# An antibody against a Paenibacillus DUF2577 protein

How does an antibody grip a surface where charged and greasy groups lie side by side? The site on this target, a DUF2577 domain-containing protein from Paenibacillus, sets two neighbouring glutamates among hydrophobic side chains and exposed backbone. Covering nonpolar surface is generally favourable, but a charge stripped of water needs a partner in return. All the structures and binding effects here come from computation rather than measurement.

Target sequence: MIDVIKRVSIAAVDSTNPVTIAYGTVTSTSPFEVLVDQRFTLPEEVLVIPEYASKLNLVNGDKILMLRVQGGQNFVVLDRLVNP

Starting antibody Fv: VH: EVQLVESGGGLVQPGGSLKLSCAASGFTFSDYYINWVRQAPGKGLEWVARINIKSNNYDTYYADSVKDRFTISRDDSKNTAYLQMNNLKTEDTAVYYCARVLHGGHLRFDYWGQGTLVTVSS VL: QTVVTQEPSLTVSPGGTVTLTCGSSTGAVEDFNFPNWVQQKPGQAPRGLIGSTNNRVSGTPARFSGSLLGGKAALTLSGVQPEDEAEYYCLLYYGRDRVFGGGTKLTVL

Here is the predicted structure of the unmutated complex.
Amino acid sequence: MIDVIKRVSIAAVDSTNPVTIAYGTVTSTSPFEVLVDQRFTLPEEVLVIPEYASKLNLVNGDKILMLRVQGGQNFVVLDRLVNP
Amino acid sequence: EVQLVESGGGLVQPGGSLKLSCAASGFTFSDYYINWVRQAPGKGLEWVARINIKSNNYDTYYADSVKDRFTISRDDSKNTAYLQMNNLKTEDTAVYYCARVLHGGHLRFDYWGQGTLVTVSS
Amino acid sequence: QTVVTQEPSLTVSPGGTVTLTCGSSTGAVEDFNFPNWVQQKPGQAPRGLIGSTNNRVSGTPARFSGSLLGGKAALTLSGVQPEDEAEYYCLLYYGRDRVFGGGTKLTVL
Repeated sequence: MIDVIKRVSIAAVDSTNPVTIAYGTVTSTSPFEVLVDQRFTLPEEVLVIPEYASKLNLVNGDKILMLRVQGGQNFVVLDRLVNP
Repeated sequence: EVQLVESGGGLVQPGGSLKLSCAASGFTFSDYYINWVRQAPGKGLEWVARINIKSNNYDTYYADSVKDRFTISRDDSKNTAYLQMNNLKTEDTAVYYCARVLHGGHLRFDYWGQGTLVTVSS
Repeated sequence: QTVVTQEPSLTVSPGGTVTLTCGSSTGAVEDFNFPNWVQQKPGQAPRGLIGSTNNRVSGTPARFSGSLLGGKAALTLSGVQPEDEAEYYCLLYYGRDRVFGGGTKLTVL
């Protein structure tokens, strides 16, 4: 009984798309666009760039680390990945 | 309450110019990208232009059909966006709407103005 | 050039259920195309209903729901009201491109 309740509860949480790490490749800097999953180009409207990340001088081809916000449709840009 | 009010439409001859305004109220204007969308009489919607917010350097983007003739701008201190339209053509005849999209929120064209009519005829 | 295709017209009885679809010439429509649905009643300005597949704009009645269905974006109206008679446009994102469909005229009889 307790094991079934735990499994159903975990499945309910997972269905909300909890926050996770995401990786992307910068494909444009004006407009700022990021390729994810090698097939989807995220528009800049869903990419939150904090002030420190705006100072990274990101260029096309850069690999970046992001947080995929709960719900899975918004992203926070964190940093450039070291020489992937 | 969220409001967007377009103005500046009118009748102009081909080759002429008009400047449209989109006055906003009831929300934090500086957090929103502003888009212009037009609708020719009896036709569907066509995206025209977008201006970004300060954190994206107020960058601007245009549909190919209006590139180099139209200039979108904004003044966050006046809660107003603008569309400068130069070298107007008869195919630019439409109702022009402004619409907002929140940066970093759900990607939605959630609120639209009532539109302003631009008629380009000889 | 990307083409976004909608049914030109659909008819539904009051209280009925109807699903409008939004297809793309480039392939299946997915969540990262961020489907938007916009309602326009005759003689009125457009009104945003839904964005990002199924995210309702404040004030959108619960009878409107968005989904992905059979490789298309879908707008389902359950329990249709006479005031839902309107033209419905979908909008899809393709990187920097924003492409409206041709619109579906919904008639409520």

HC and LC mark the antibody's heavy and light chains, each numbered sequentially rather than by an antibody scheme. Each mutant is compared with the parent sequence, the best design up to that point.

## The interface rim and the heavy-chain loops

Problem: Is the LC Thr53Leu mutant predicted to bind the target more strongly?

Solution: No, it appears comparable. Neither threonine nor leucine makes steady contact from this CDR-L2 position, so the added hydrophobic surface probably has nothing to cover.

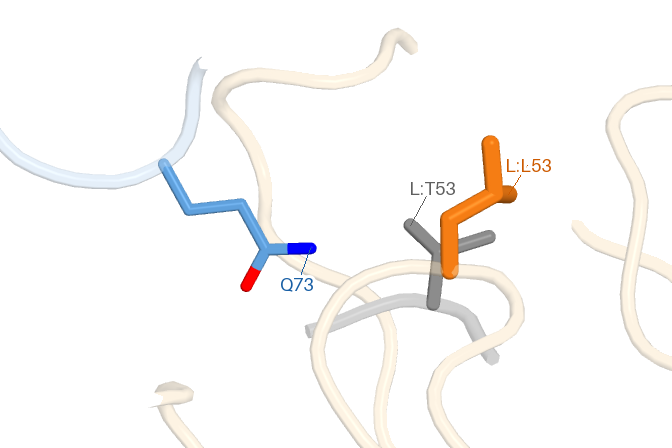
LC Thr53Leu with target Gln73, showing the old side chain in gray, the new one in orange and the target in blue. In every panel, a dashed line is a polar contact in that particular model; the description keeps to bonds found in a majority of the models.

Problem: Does the HC Leu107Val mutant lose affinity for the target?

Solution: Yes, affinity is predicted to fall. The leucine, in CDR-H3, rests against target Glu45 and Val46. The shorter valine may not reach them, though this mutant cannot be placed reliably on the target.

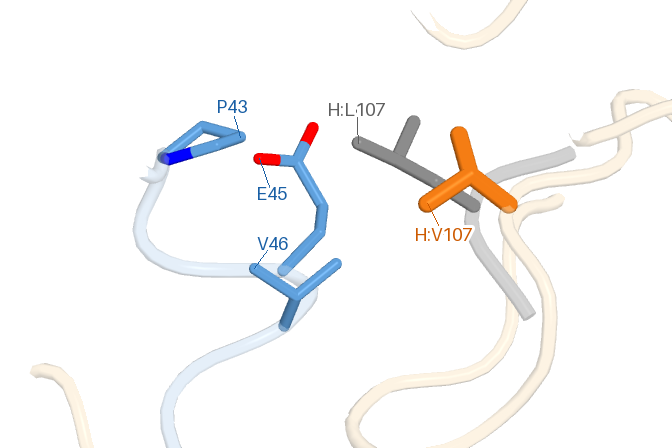
HC Leu107Val with target Pro43, Glu45 and Val46.

Problem: Would HC Asn52Lys with HC His103Arg hurt how this binder sticks to the target?

Solution: Yes, the pair is predicted to hurt. In CDR-H2, lysine replaces a hydrogen bond to target Glu44 with a salt bridge and packing. In CDR-H3, arginine gives up histidine's contact with target Val48 and only grazes Glu45. Extra positive charge does not automatically suit an acidic patch, although neither change can be blamed alone.

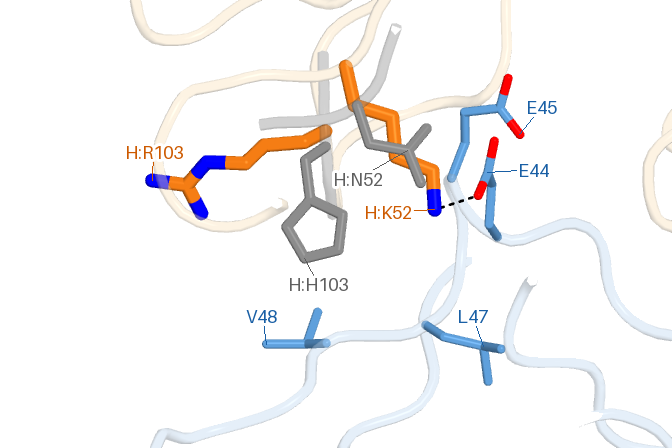
HC Asn52Lys and His103Arg with target Glu44, Glu45, Leu47 and Val48.

Problem: Does HC Asn56Tyr improve binding, or is it a liability?

Solution: Neither; it is modelled as neutral. The CDR-H2 asparagine hardly reaches target Glu44, whereas tyrosine lies against Glu44 and Ile49 and hydrogen-bonds to the backbone of Leu47 and Ile49. These added contacts do not explain the unchanged result.

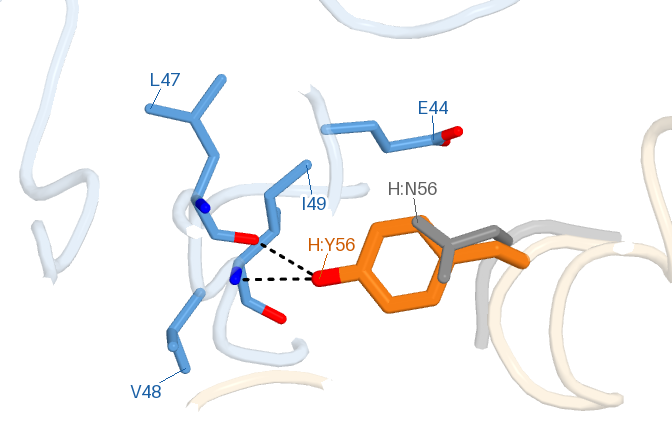
HC Asn56Tyr with target Glu44, Leu47, Val48 and Ile49.

## Around the target's short helix and adjoining strands

Problem: Is HC Leu107Tyr with LC Arg96Tyr deleterious to binding?

Solution: Yes, it is predicted to be severely deleterious. The changes remove both the leucine beside target Val46 and a CDR-L3 arginine that pairs with target Glu33 and hydrogen-bonds to Ser28. Two bulky rings may be hard to accommodate, but there is no trustworthy model of this complex.

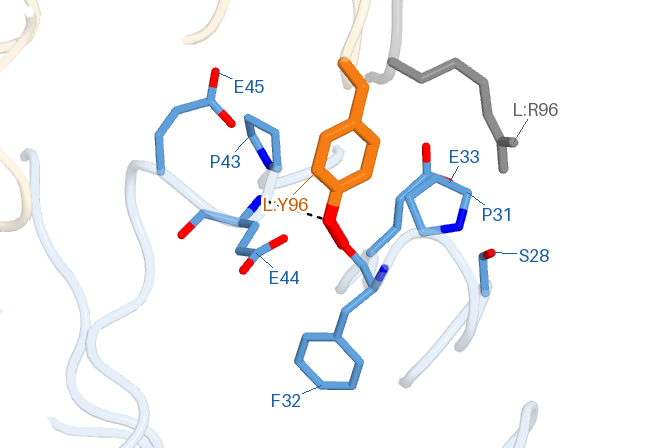
LC Arg96Tyr with target residues including Ser28, Pro31 and Glu33.

Problem: Is the LC Phe34His mutant predicted to bind more strongly?

Solution: No, it is expected to bind far more weakly. This CDR-L1 phenylalanine nestles among target Leu42, Pro43, Val46 and Gln73. A smaller, more polar ring probably suits that largely nonpolar patch poorly, though the mutant's placement is uncertain.

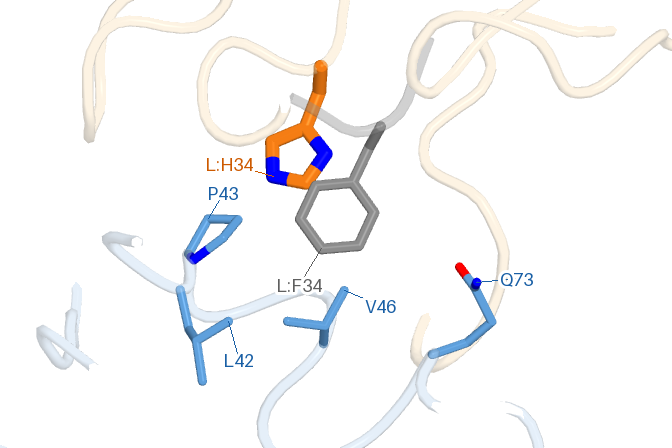
LC Phe34His with target Leu42, Pro43, Val46 and Gln73.

Problem: Does the LC Arg98Asn mutant lose affinity?

Solution: Yes, computed affinity drops. The CDR-L3 arginine forms a salt bridge with target Glu45, while asparagine finds no lasting partner. The bridge from HC Arg50 to target Glu44 also goes, as does the backbone bond from HC Gly104 to target Glu45, suggesting that the arginine supports a wider network.

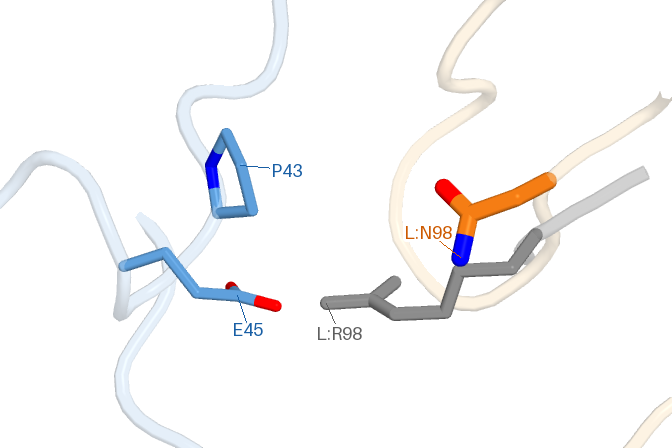
LC Arg98Asn with target Pro43 and Glu45.

Problem: Would LC Glu30Ala hurt how this binder sticks?

Solution: No, it is actually predicted to help. This CDR-L1 position loses its salt bridge to target Arg39 but still touches Phe40, and LC Gly95 gains a backbone hydrogen bond with target Thr41. Perhaps the bridge barely repays the cost of shedding water, and a smaller residue lets the loops settle. The mutant becomes the parent sequence.

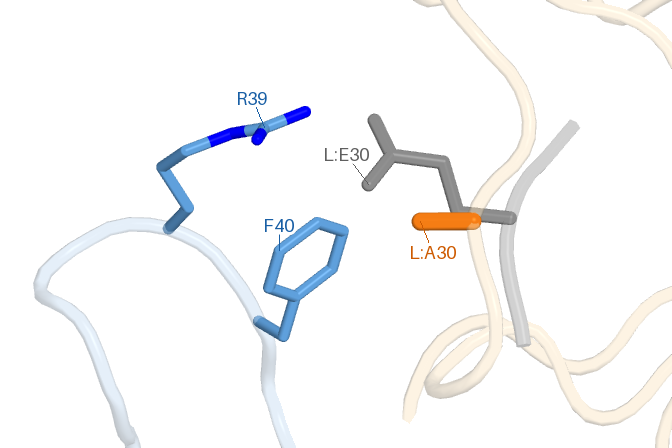
LC Glu30Ala with target Arg39 and Phe40.

Problem: Does HC His103Gln improve binding, or is it a liability?

Solution: It improves predicted binding. In the current parent sequence, histidine leans on target Glu45 and hydrogen-bonds to the Leu47 backbone. Glutamine bonds to the backbone of both Glu44 and Leu47, so its flexible, neutral amide seems the better match. This change is carried forward.

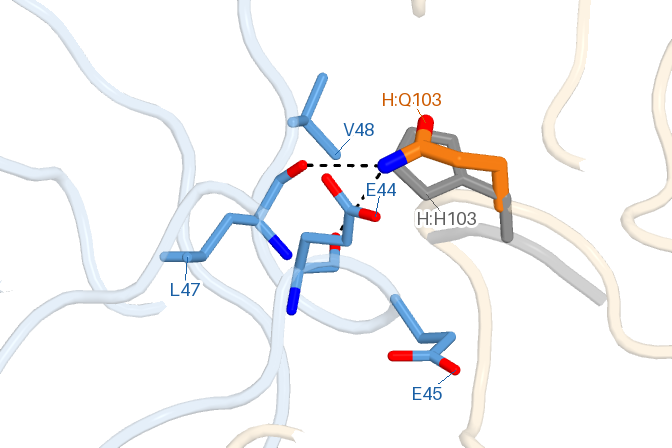
HC His103Gln with target Glu44, Glu45, Leu47 and Val48.

## The light-chain loops and CDR-H2

Problem: Is LC Arg96Tyr on its own deleterious to binding?

Solution: Yes, the predicted loss is large. Tyrosine touches target Pro31, Phe32, Glu33 and Glu44 and makes new hydrogen bonds, but forfeits arginine's bonds to Ser28 and Glu33. HC Tyr61 also leaves target Pro31, and HC Gln103 loses its bond to target Glu44. The ring may be disturbing the surrounding fit.

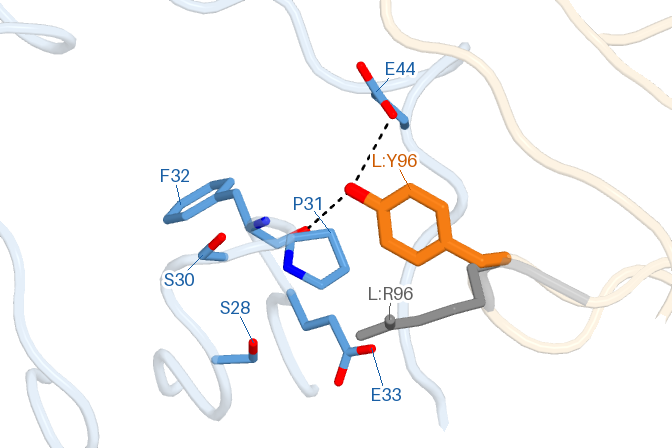
LC Arg96Tyr with target residues including Pro31, Phe32, Glu33 and Glu44.

Problem: Is the mutant combining HC Asn56Arg and LC Phe32Leu predicted to bind more strongly?

Solution: Yes, modelled binding is stronger. Where asparagine scarcely touches, arginine forms a salt bridge with target Glu44, bonds to the Glu44 and Leu47 backbone and lies against Ile49. In CDR-L1, leucine keeps target Phe40, Leu42 and Phe75 while releasing Val36 and Arg68. The credit cannot be divided, and both changes enter the parent sequence.

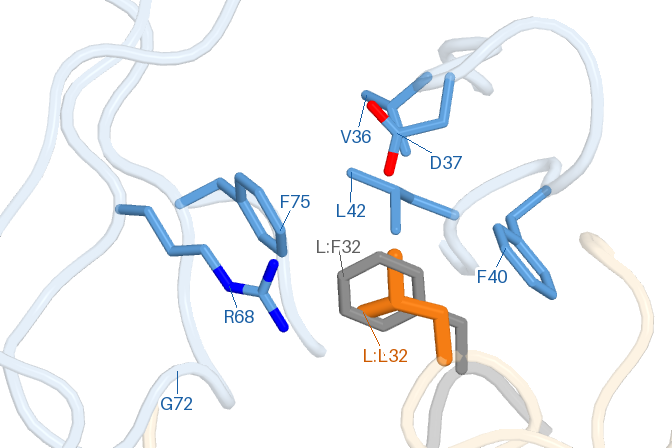
LC Phe32Leu with target residues including Val36, Phe40, Leu42, Arg68 and Phe75.

Problem: Does the mutant with LC Gly95Ala and LC Arg98Thr lose affinity?

Solution: Yes, predicted affinity falls sharply. Alanine touches target Thr41 but lacks glycine's backbone bond to it, and threonine cannot replace the salt bridge to target Glu45. HC Arg50 again loses its bridge to target Glu44, which now lies near the like-charged HC Asp59. Poorly compensated charge is a plausible cause, though both changes may contribute.

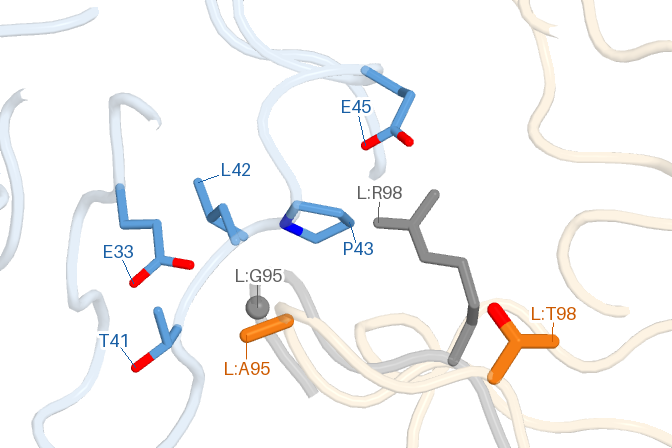
LC Gly95Ala and Arg98Thr with target residues including Thr41 and Glu45.

Problem: Would LC Tyr94Trp with LC Arg96Asn hurt how this binder sticks?

Solution: No, the prediction is for no real effect. Tyrosine only brushes target Thr41, and tryptophan makes no steady contact. Asparagine surrenders arginine's bonds to target Ser28 and Glu33, a loss that the result does not reflect. Unless tryptophan somehow compensates, those bonds are dispensable, and the trouble with LC Arg96Tyr more likely lies in the tyrosine itself.

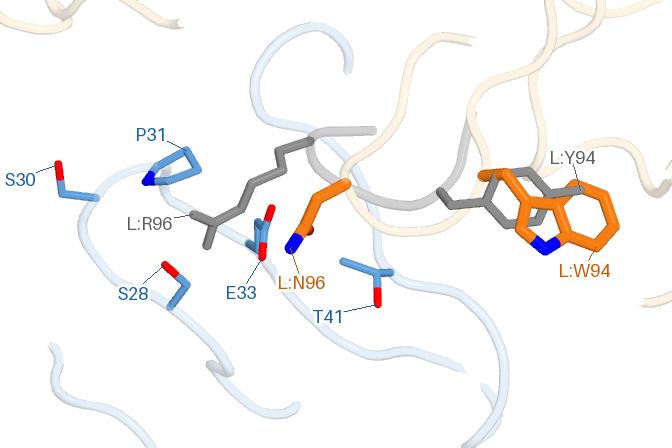
LC Tyr94Trp and Arg96Asn with target Ser28, Ser30, Pro31, Glu33 and Thr41.

## The CDR-H3 loop

Problem: Does HC Leu107Asn improve binding, or is it a liability?

Solution: It is predicted to be a serious liability. Asparagine is close to leucine in size, yet merely skims target Glu45, Val46 and Gln73. Taken with the valine result, this suggests that packing against Glu45 and Val46 requires both reach and nonpolar character.

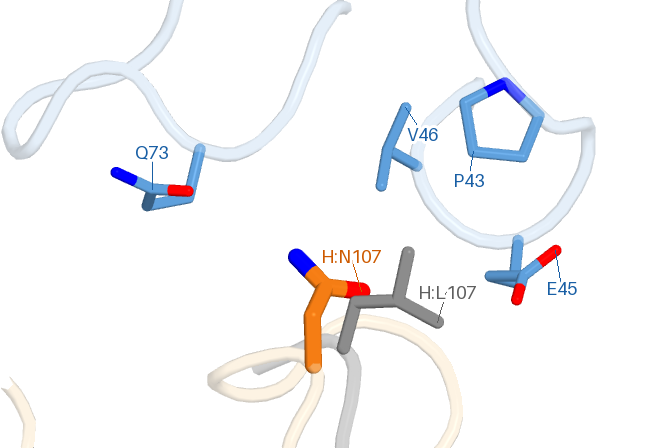
HC Leu107Asn with target Pro43, Glu45, Val46 and Gln73.

Problem: Is HC Gly104Ala deleterious to binding?

Solution: No, it is computed to be neutral. Both residues hydrogen-bond through their backbone to target Glu45 and Asn74, and there seems to be room for a methyl group. The parent sequence keeps glycine.

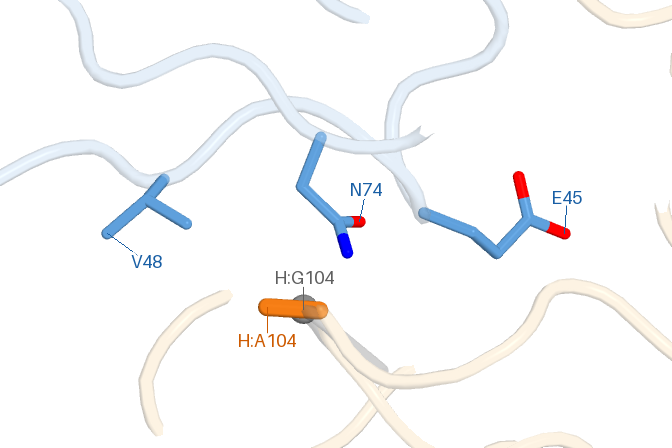
HC Gly104Ala with target Glu45, Val48 and Asn74.

## The whole interface

The best design carries HC Asn56Arg, HC His103Gln, LC Glu30Ala and LC Phe32Leu. It is predicted to bind far better than the start, with a confidently modelled interface.

Final sequence: VH: EVQLVESGGGLVQPGGSLKLSCAASGFTFSDYYINWVRQAPGKGLEWVARINIKSRNYDTYYADSVKDRFTISRDDSKNTAYLQMNNLKTEDTAVYYCARVLQGGHLRFDYWGQGTLVTVSS VL: QTVVTQEPSLTVSPGGTVTLTCGSSTGAVADLNFPNWVQQKPGQAPRGLIGSTNNRVSGTPARFSGSLLGGKAALTLSGVQPEDEAEYYCLLYYGRDRVFGGGTKLTVL

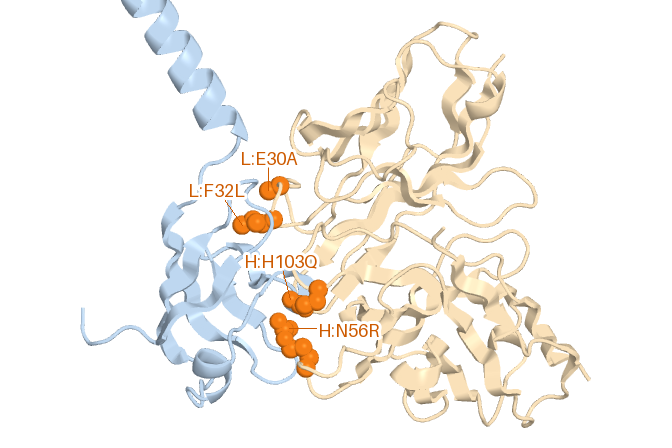
The final complex, with the target pale blue, the binder pale orange and side chains that differ from the start as orange spheres.

What, then, does this target want? Around target Glu44 and Glu45, the predictions favor well-placed arginines: LC Arg98, alongside HC Arg50 and HC Arg56, though the last two are not tested in isolation. The nearby target backbone suits a neutral amide at HC 103.

On the nonpolar surface, they favor phenylalanine at LC 34 and leucine at HC 107, with a small residue at LC 30 and leucine sufficient at LC 32 in the final combination. They disfavor polar replacements at LC 34 or HC 107, a shorter side chain at HC 107, tyrosine at LC 96 and loss of the arginine at LC 98. An added contact, even a salt bridge, is no guarantee of better predicted binding.